Interviewer: A tyrosine on one of the target's helices, flanked by hydrophobic side chains, marks this site on a bacterial Death on curing protein-like protein. The binder is a nanobody, and numbering is sequential along each chain.

The target is: MNEPTWLTEQMVLAIHEDLISQYGGLSGVRDSPLLAASLARPQHRFSYQSEVSLWELAAAYCFALCKNHPFVDGNKRTAFMAMYIFLGLNGYGFNAPEPEIVLVMEGLASGEIDENALHVWLEKYADKLL

The starting nanobody is: EVQLVESGGGVVQPGGSLRLSCAASGFTSGGFMFYWYRQAAGIERELIAYIVIGDRTDYVDSVKGRFTISRDNSENTMYLQMNSLRAEDTGLYYCARAKLDPSSGGRLSGFVDHWGQGTLVTVSS

A model of the two together, with the target as the first chain:
């Protein structure tokens, strides 16, 4: 695939700040190196994998942010929204049923759902915006 | 509470221009993904343009090159500049915002959690 448009740290910080403002929770970054590592994961996958899908890269963002907990609060919500916005930057929307979103994000947090299962789920519900 | 208010619609001749505004309230500037939809009589509401955080935009082919979406985060306002208007551009124009909380909506509302009331654009000679 052609190189996608990447999330920047500034974008993810803005996403987190807006989610905290809208839905509550404590603001702030708990671990800046972990935040940077989380955002680097999809770019490392793109660099080292001979064939990688957009869904695998989106899943890498969501998985890393959810598991590494770089923020004080709102990590799960930020992880999902970062993935969602990454898809939008690359021309895709995501339209999964709410009960599935809740179950998948809980499963990521508990370890029941791995990164591979996540990208398969993303592909199922991602649709071209235009 | 989030609210979206469209304005700037009106009657214009073919080839004319209009600038639509979408004023947002109830959240901080830096909203991440906003949409413009339009609805012609008897047709489903169609997505025509979107803007993602920063400056990434895209457009449906029928408006590409004629319409420009932009935003002003300092005023929490999004715009649709419509140039070279055609009769087929007639319709009700809605702005919408992408869903921010995955736990809150159903399948179809997963992209949009808030709608404006719409602003009417009529292109006629």
């Amino acid at each position: 695939m052609n190189e996608p448009t990447w999330l920047t740290e500034q974008m993810v910080l803005a996403i987190h700040e807006d989610l905290i403002s809208q839905y509550g929770g404590l603001s702030g970054v708990r671990d800046s190196p972990l935040l940077a590592a989380s955002l680097a994961r999809p770019q490392h996958r793109f660099s080292y994998q001979s064939e990688v899908s957009l869904w695998e890269l989106a899943a890498a963002y969501c998985f890393a942010l959810c598991k590494n907990h770089p923020f004080v609060d709102g990590n799960k919500r930020t992880a999902f929204m970062a993935m969602y916005i990454f898809l939008g930057l690359n021309g895709y929307g995501f339209n999964a049923p709410e009960p599935e979103i809740v179950l998948v994000m809980e499963g990521l947090a508990s370890g029941e759902i791995d990164e591979n299962a996540l990208h398969v789920w993303l592909e199922k519900y991602a649709d071209k915006l235009l | 509470e989030v609210q979206l208010v469209e304005s700037g619609g009106g009657v214009v001749q073919p080839g004319g221009s209009l600038r639509l505004s979408c004023a947002a309230s109830g959240f901080t500037s830096g909203g991440f993904m906003f949409y413009w939809y339009r609805q012609a009589a008897g047709i489903e509401r169609e997505l025509i343009a979107y803007i993602v955080i920063g400056d990434r935009t895209d457009y449906v082919d029928s408006v590409k090159g004629r319409f420009t979406i932009s935003r002003d985060n300092s005023e929490n306002t999004m715009y649709l500049q419509m140039n070279s208007l055609r009769a087929e551009d007639t319709g009700l124009y809605y702005c919408a915002r992408a869903k921010l909380d995955p736990s809150s909506g159903g399948r179809l509302s997963g992209f949009v959690d808030h709608w404006g009331q719409g602003t009417l654009v009529t292109v006629s000679s």

What kind of evidence are we discussing?

Designer: All structures and outcomes here are computed, and none is confirmed by experiment. Each design is compared with the reference, the best one so far.

Interviewer: What does V52T do in CDR2?

Designer: It comes out far behind in the prediction. V52 rests against the target's L89, whereas the threonine design cannot be placed reliably. The two side chains are similar in size, so the likely problem is a hydroxyl at a hydrophobic contact.

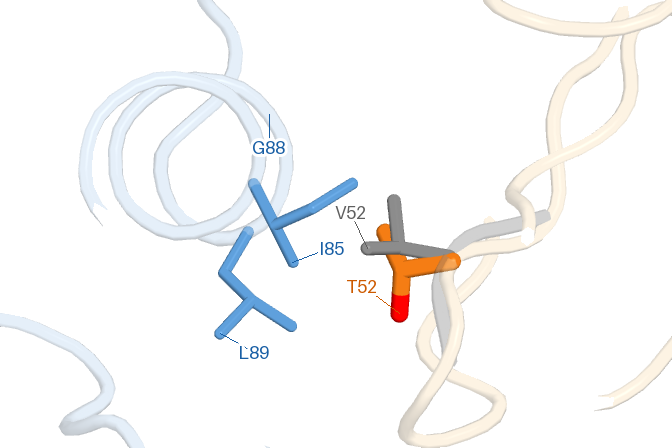
V52T overlaid on the reference pose near I85, G88 and L89, with the old side chain gray, the new one orange and target residues blue. In every panel, a dashed line is a polar contact in that particular model; the discussion ignores those that don't recur across predictions.

Interviewer: And R107N, in CDR3?

Designer: Predicted binding is about the same, so the reference stays. Arginine lies against the target's P97, while asparagine only grazes E98, and the binder's L100 loses contact with target Y23. Neither lost contact seems essential here.

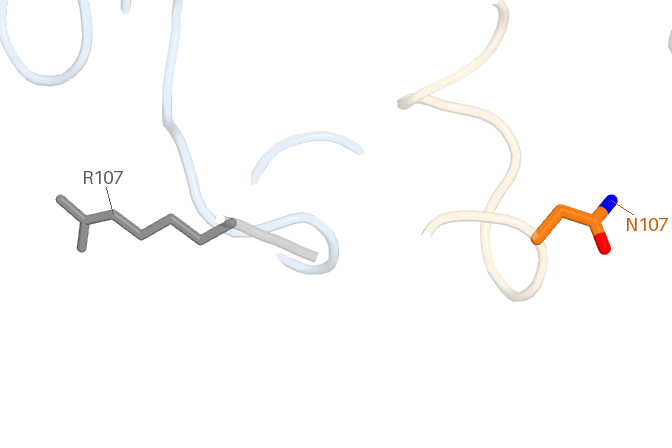
R107N, with the old binder overlaid on the new pose and no target residue close enough to draw.

Interviewer: What about Y50R in CDR2?

Designer: That is predicted to be severely damaging. Y50 covers the target's terminal leucines, L129 and L130, and with arginine no dependable pose emerges. A flexible, charged side chain is probably a poor replacement for a ring against leucines.

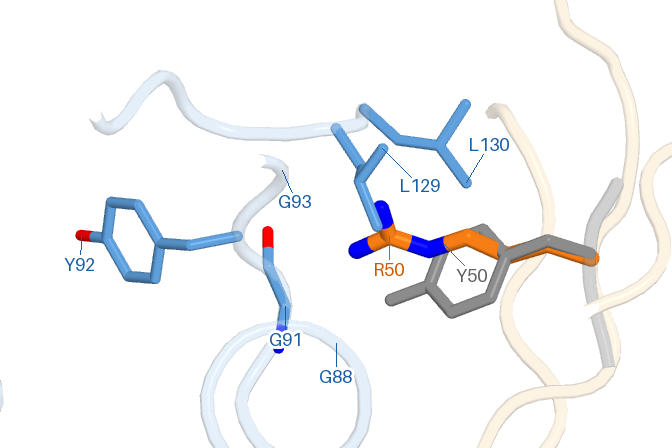
Y50R on the reference pose, with target G88, G91, Y92, G93, L129 and L130.

Interviewer: How does F111I fare in CDR3?

Designer: It is predicted to be tolerated, without a gain, and is not kept. Phenylalanine meets the target's Y84, F94 and N95; isoleucine holds no consistent contact. The binder's L100 also leaves target M81, but its S109 reaches N95 and hydrogen-bonds to the F94 backbone, which may compensate.

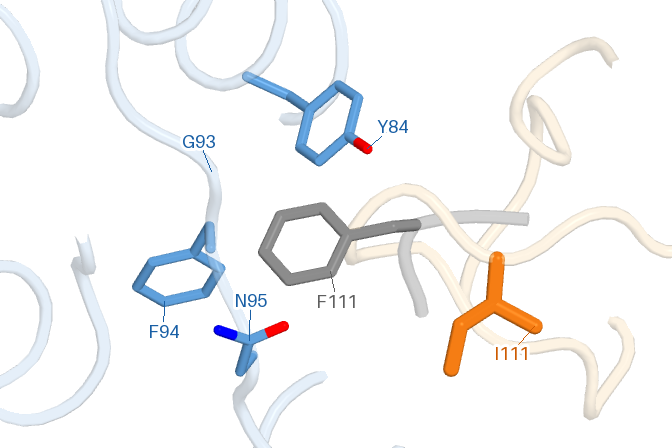
F111I beside target Y84, G93, F94 and N95.

Interviewer: And leucine there, F111L?

Designer: It comes out level in the prediction, so F111 stays. Leucine retains the target's Y84 and F94 and gives up N95, suggesting that this position does not need an aromatic ring.

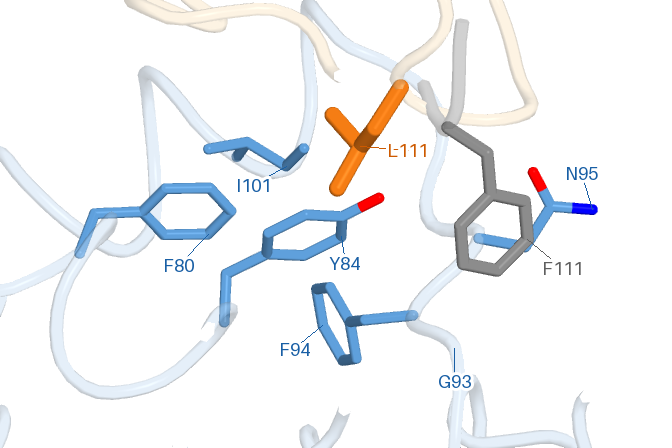
F111L among target F80, Y84, G93, F94, N95 and I101.

Interviewer: What happens with Y35V in CDR1?

Designer: Predicted binding is much weaker. Y35 hydrogen-bonds to the target's helical tyrosine, Y84. Valine has neither the reach nor the hydroxyl to do so, which may be why this design finds no convincing placement.

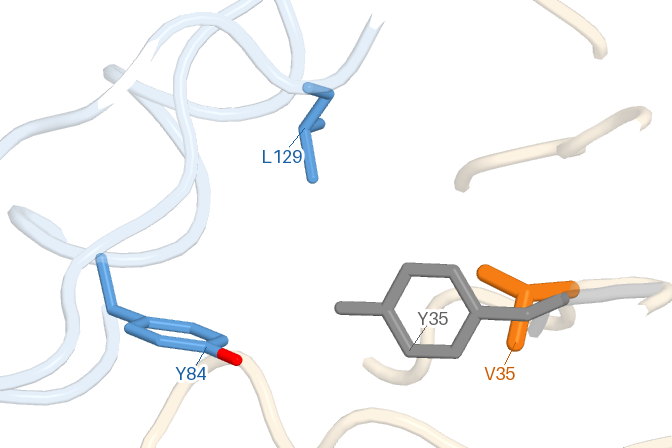
Y35V on the reference pose, near target Y84 and L129.

Interviewer: What about K99G in CDR3?

Designer: It comes out ahead in the prediction and becomes the reference. Lysine only brushes the target's M81, and glycine only brushes Y23 and M81. The gains lie elsewhere: binder T28 meets target S21, and binder R97 forms a salt bridge with target D18. Removing a long, charged side chain may let the loops settle differently.

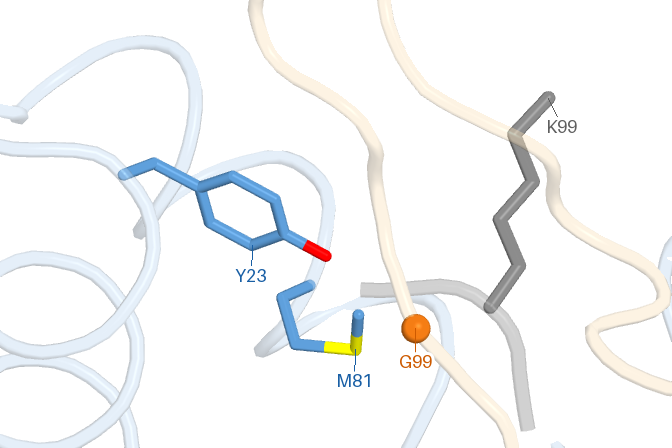
K99G beside target Y23 and M81.

Interviewer: And R56V+D101K, across CDR2 and CDR3?

Designer: Predicted binding is stronger, and both are carried forward. Valine keeps contact with the target's L89 but drops arginine's hydrogen bonds to T5 and the L89 backbone. Position 101 merely skims target Y23 before and after. The pose shifts, bringing binder I53 against target I85 and binder F111 against F80 and Y84, while T28 leaves target S21. Better hydrophobic packing may explain the gain, but neither substitution can be credited alone.

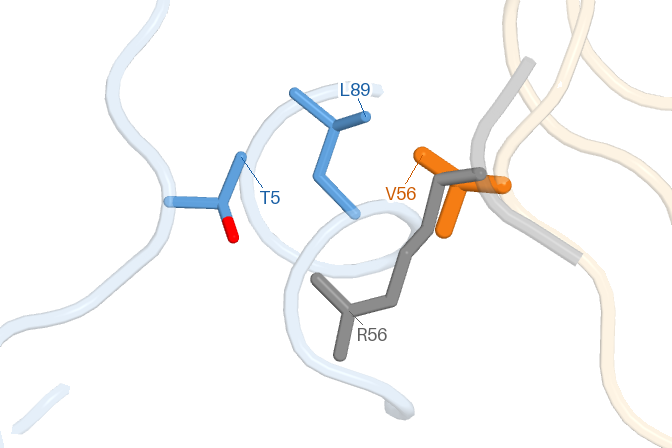
R56V beside target T5 and L89.

Interviewer: How does F32Y+A98L do, in CDR1 and CDR3?

Designer: The pair falls behind in the prediction. F32 sits against the target's A14, I15, D18 and I85; tyrosine trades A14 for M81 and hydrogen-bonds to D18. Leucine adds target M81 to alanine's contact with Y84. Meanwhile, the binder's Y35 loses its hydrogen bond to Y84, and its I53 and F111 lose target I85 and I101, respectively. The combined bulk may displace these neighbours, though the two effects cannot be separated.

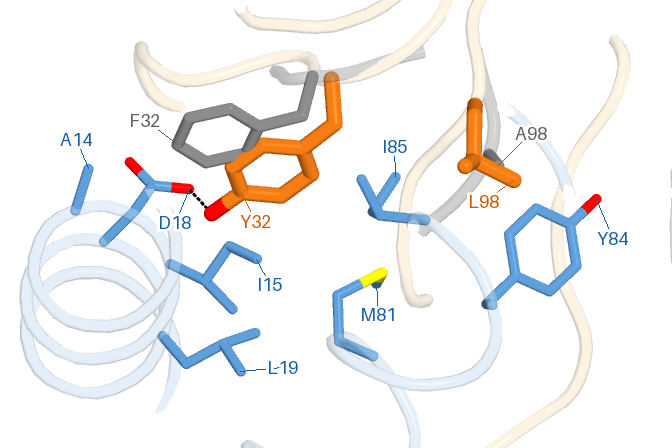
F32Y+A98L among target A14, I15, D18, L19, M81, Y84 and I85.

Interviewer: What does P102L do in CDR3?

Designer: It is predicted to be advantageous and joins the reference. Both side chains lean on the target's Y23, and binder F111 loses target I101, so the contacts do not explain the gain. Release of proline's backbone constraint is one possibility.

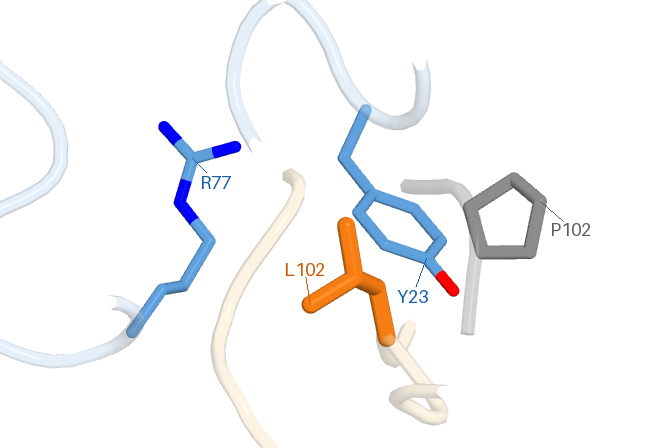
P102L near target Y23 and R77, with the old binder overlaid on the new pose.

Interviewer: And F27T in CDR1?

Designer: The prediction hardly moves, and F27 stays. Threonine gives up the ring's contact with the target's Q22. The neighbouring T28 takes up Q22, perhaps offsetting that, although it loses a hydrogen bond to target S21.

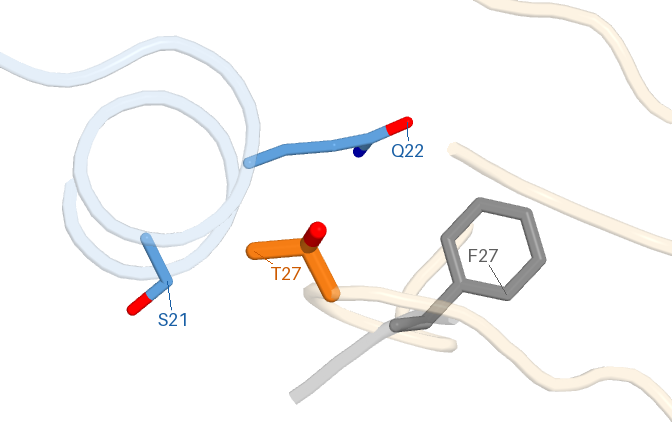
F27T near target S21 and Q22, with the old binder overlaid on the new pose.

Interviewer: What about D58P in CDR2?

Designer: Predicted binding is far weaker. Aspartate lies against the target's L130, which proline scarcely reaches. Binder Y50 gains a hydrogen bond to the target's G88 backbone, but F32 loses target I85, M33 loses target L129, and K101 loses the salt bridge it now has with target E98. Such scattered losses suggest that proline disturbs how the nanobody sits.

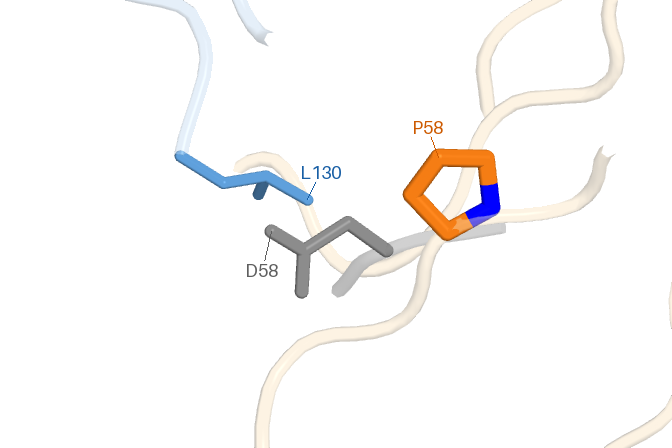
D58P beside target L130.

Interviewer: How does Y50T fare?

Designer: It lands far behind in the prediction. Threonine only grazes the target's L129 and L130, apparently too short to cover them as tyrosine does. The binder's M33 and L108 also lose target L129 and F80, respectively.

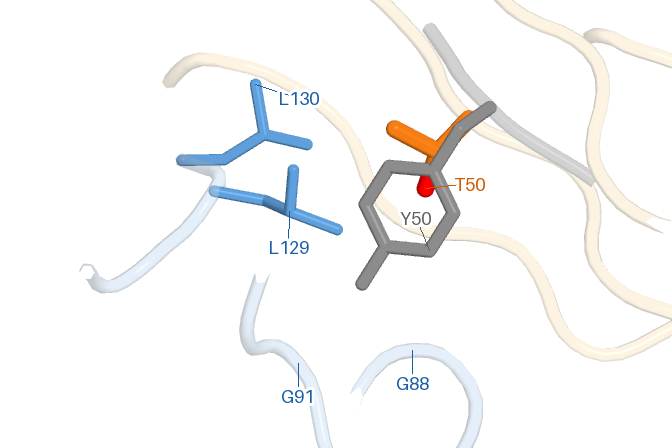
Y50T with target G88, G91, L129 and L130.

Interviewer: And D58R+F111P?

Designer: Together they are predicted to be damaging. Arginine leaves the target's L130 for G91 and a hydrogen bond to the L89 backbone, while proline keeps phenylalanine's partners, F80 and Y84. Binder Y50 gains a hydrogen bond to the target's G88 backbone, but M33 and I53 lose target L129 and I85. The lost packing may outweigh the new bonds, with neither substitution isolated as the cause.

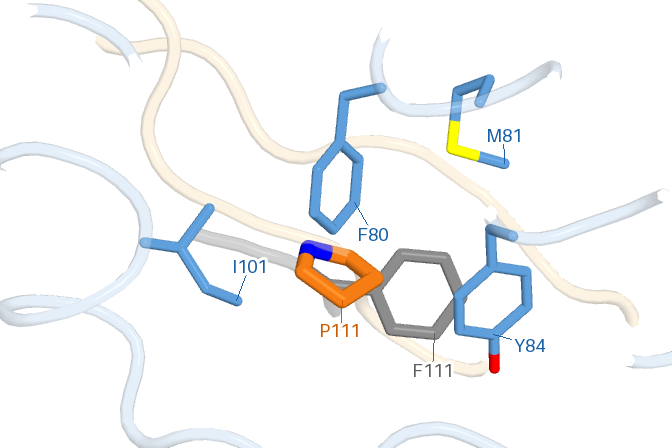
F111P among target F80, M81, Y84 and I101.

Interviewer: What does Y50R do in the current reference?

Designer: Predicted binding is again much weaker. Without the ring against the target's L129 and L130, the pose is uncertain. Taken with threonine, this suggests that those leucines need a broad, mostly nonpolar partner.

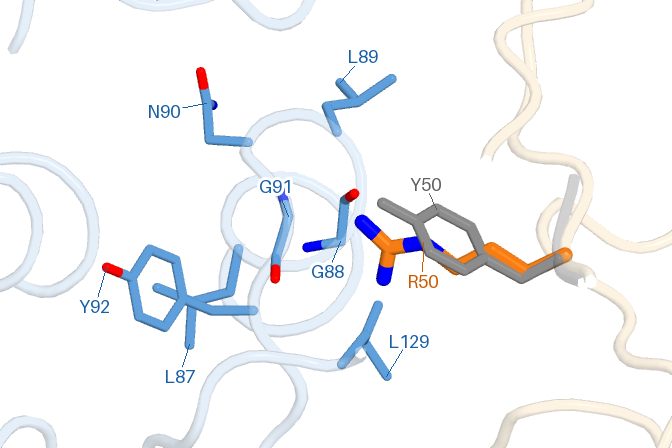
Y50R on the reference pose, with target L87 through Y92 and L129.

Interviewer: What about G54L in CDR2?

Designer: It is predicted to be neutral and is not kept. Neither glycine nor leucine makes lasting contact with the target, so the added bulk seems to go unused.

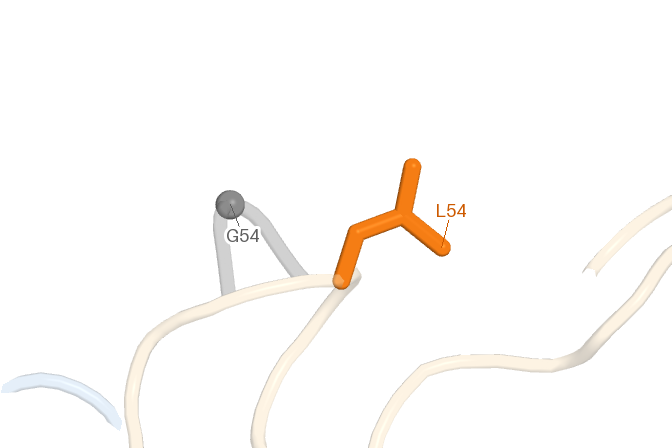
G54L, with the old binder overlaid on the new pose and no target residue close enough to draw.

Interviewer: And F111I in the current reference?

Designer: It comes out ahead in the prediction and is kept. Isoleucine retains the target's F80 and Y84 and adds M81. The backbone of binder G106 gains a hydrogen bond to target R77, while M33 and A98 lose target L129 and Y84. The same substitution is neutral in the starting design, so its value probably depends on the shifted pose and altered CDR3.

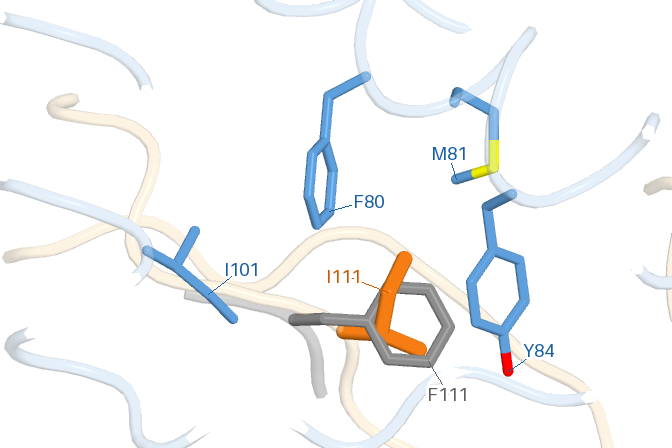
F111I among target F80, M81, Y84 and I101.

Interviewer: Which design is best overall?

Designer: The one carrying R56V+K99G+D101K+P102L+F111I, whose predicted binding is far stronger than the start's, with a confidently modelled interface.

Its sequence is: EVQLVESGGGVVQPGGSLRLSCAASGFTSGGFMFYWYRQAAGIERELIAYIVIGDVTDYVDSVKGRFTISRDNSENTMYLQMNSLRAEDTGLYYCARAGLKLSSGGRLSGIVDHWGQGTLVTVSS

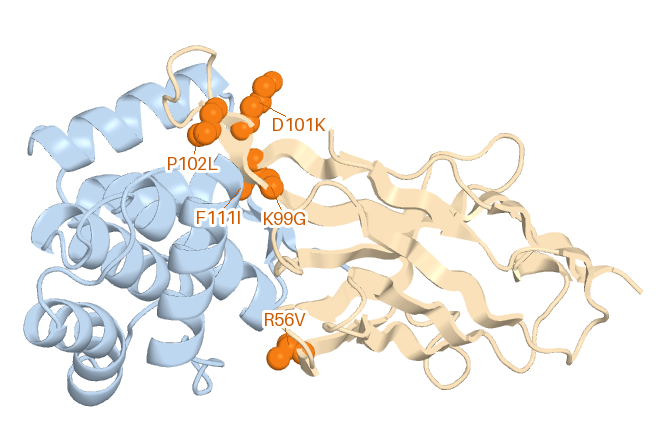
The whole final complex, with the target pale blue, the binder pale orange and side chains that differ from the start as orange spheres.

Interviewer: What does this target want from a binder?

Designer: The predictions favor hydrophobic cover with polar contacts around it. On the binder, that means Y50 over the target's L129 and L130, a nonpolar V52 against L89, and Y35 reaching Y84 with its hydroxyl. Binder F32, M33, I53 and V56 extend that cover along the target's helices.

In CDR3, they favor glycine at 99, leucine at 102 beside target Y23 and, in that setting, isoleucine at 111 against target F80, M81 and Y84. Binder L100 and L108 add packing, while K101 and R107 pair with target E98 and E106, though the worth of those salt bridges is not isolated.

They disfavor arginine or threonine at 50, a hydroxyl at 52, valine at 35, proline at 58, and enlarging 32 and 98 together. Extra hydrogen bonds do not appear to repay the disruption of contacts already in place.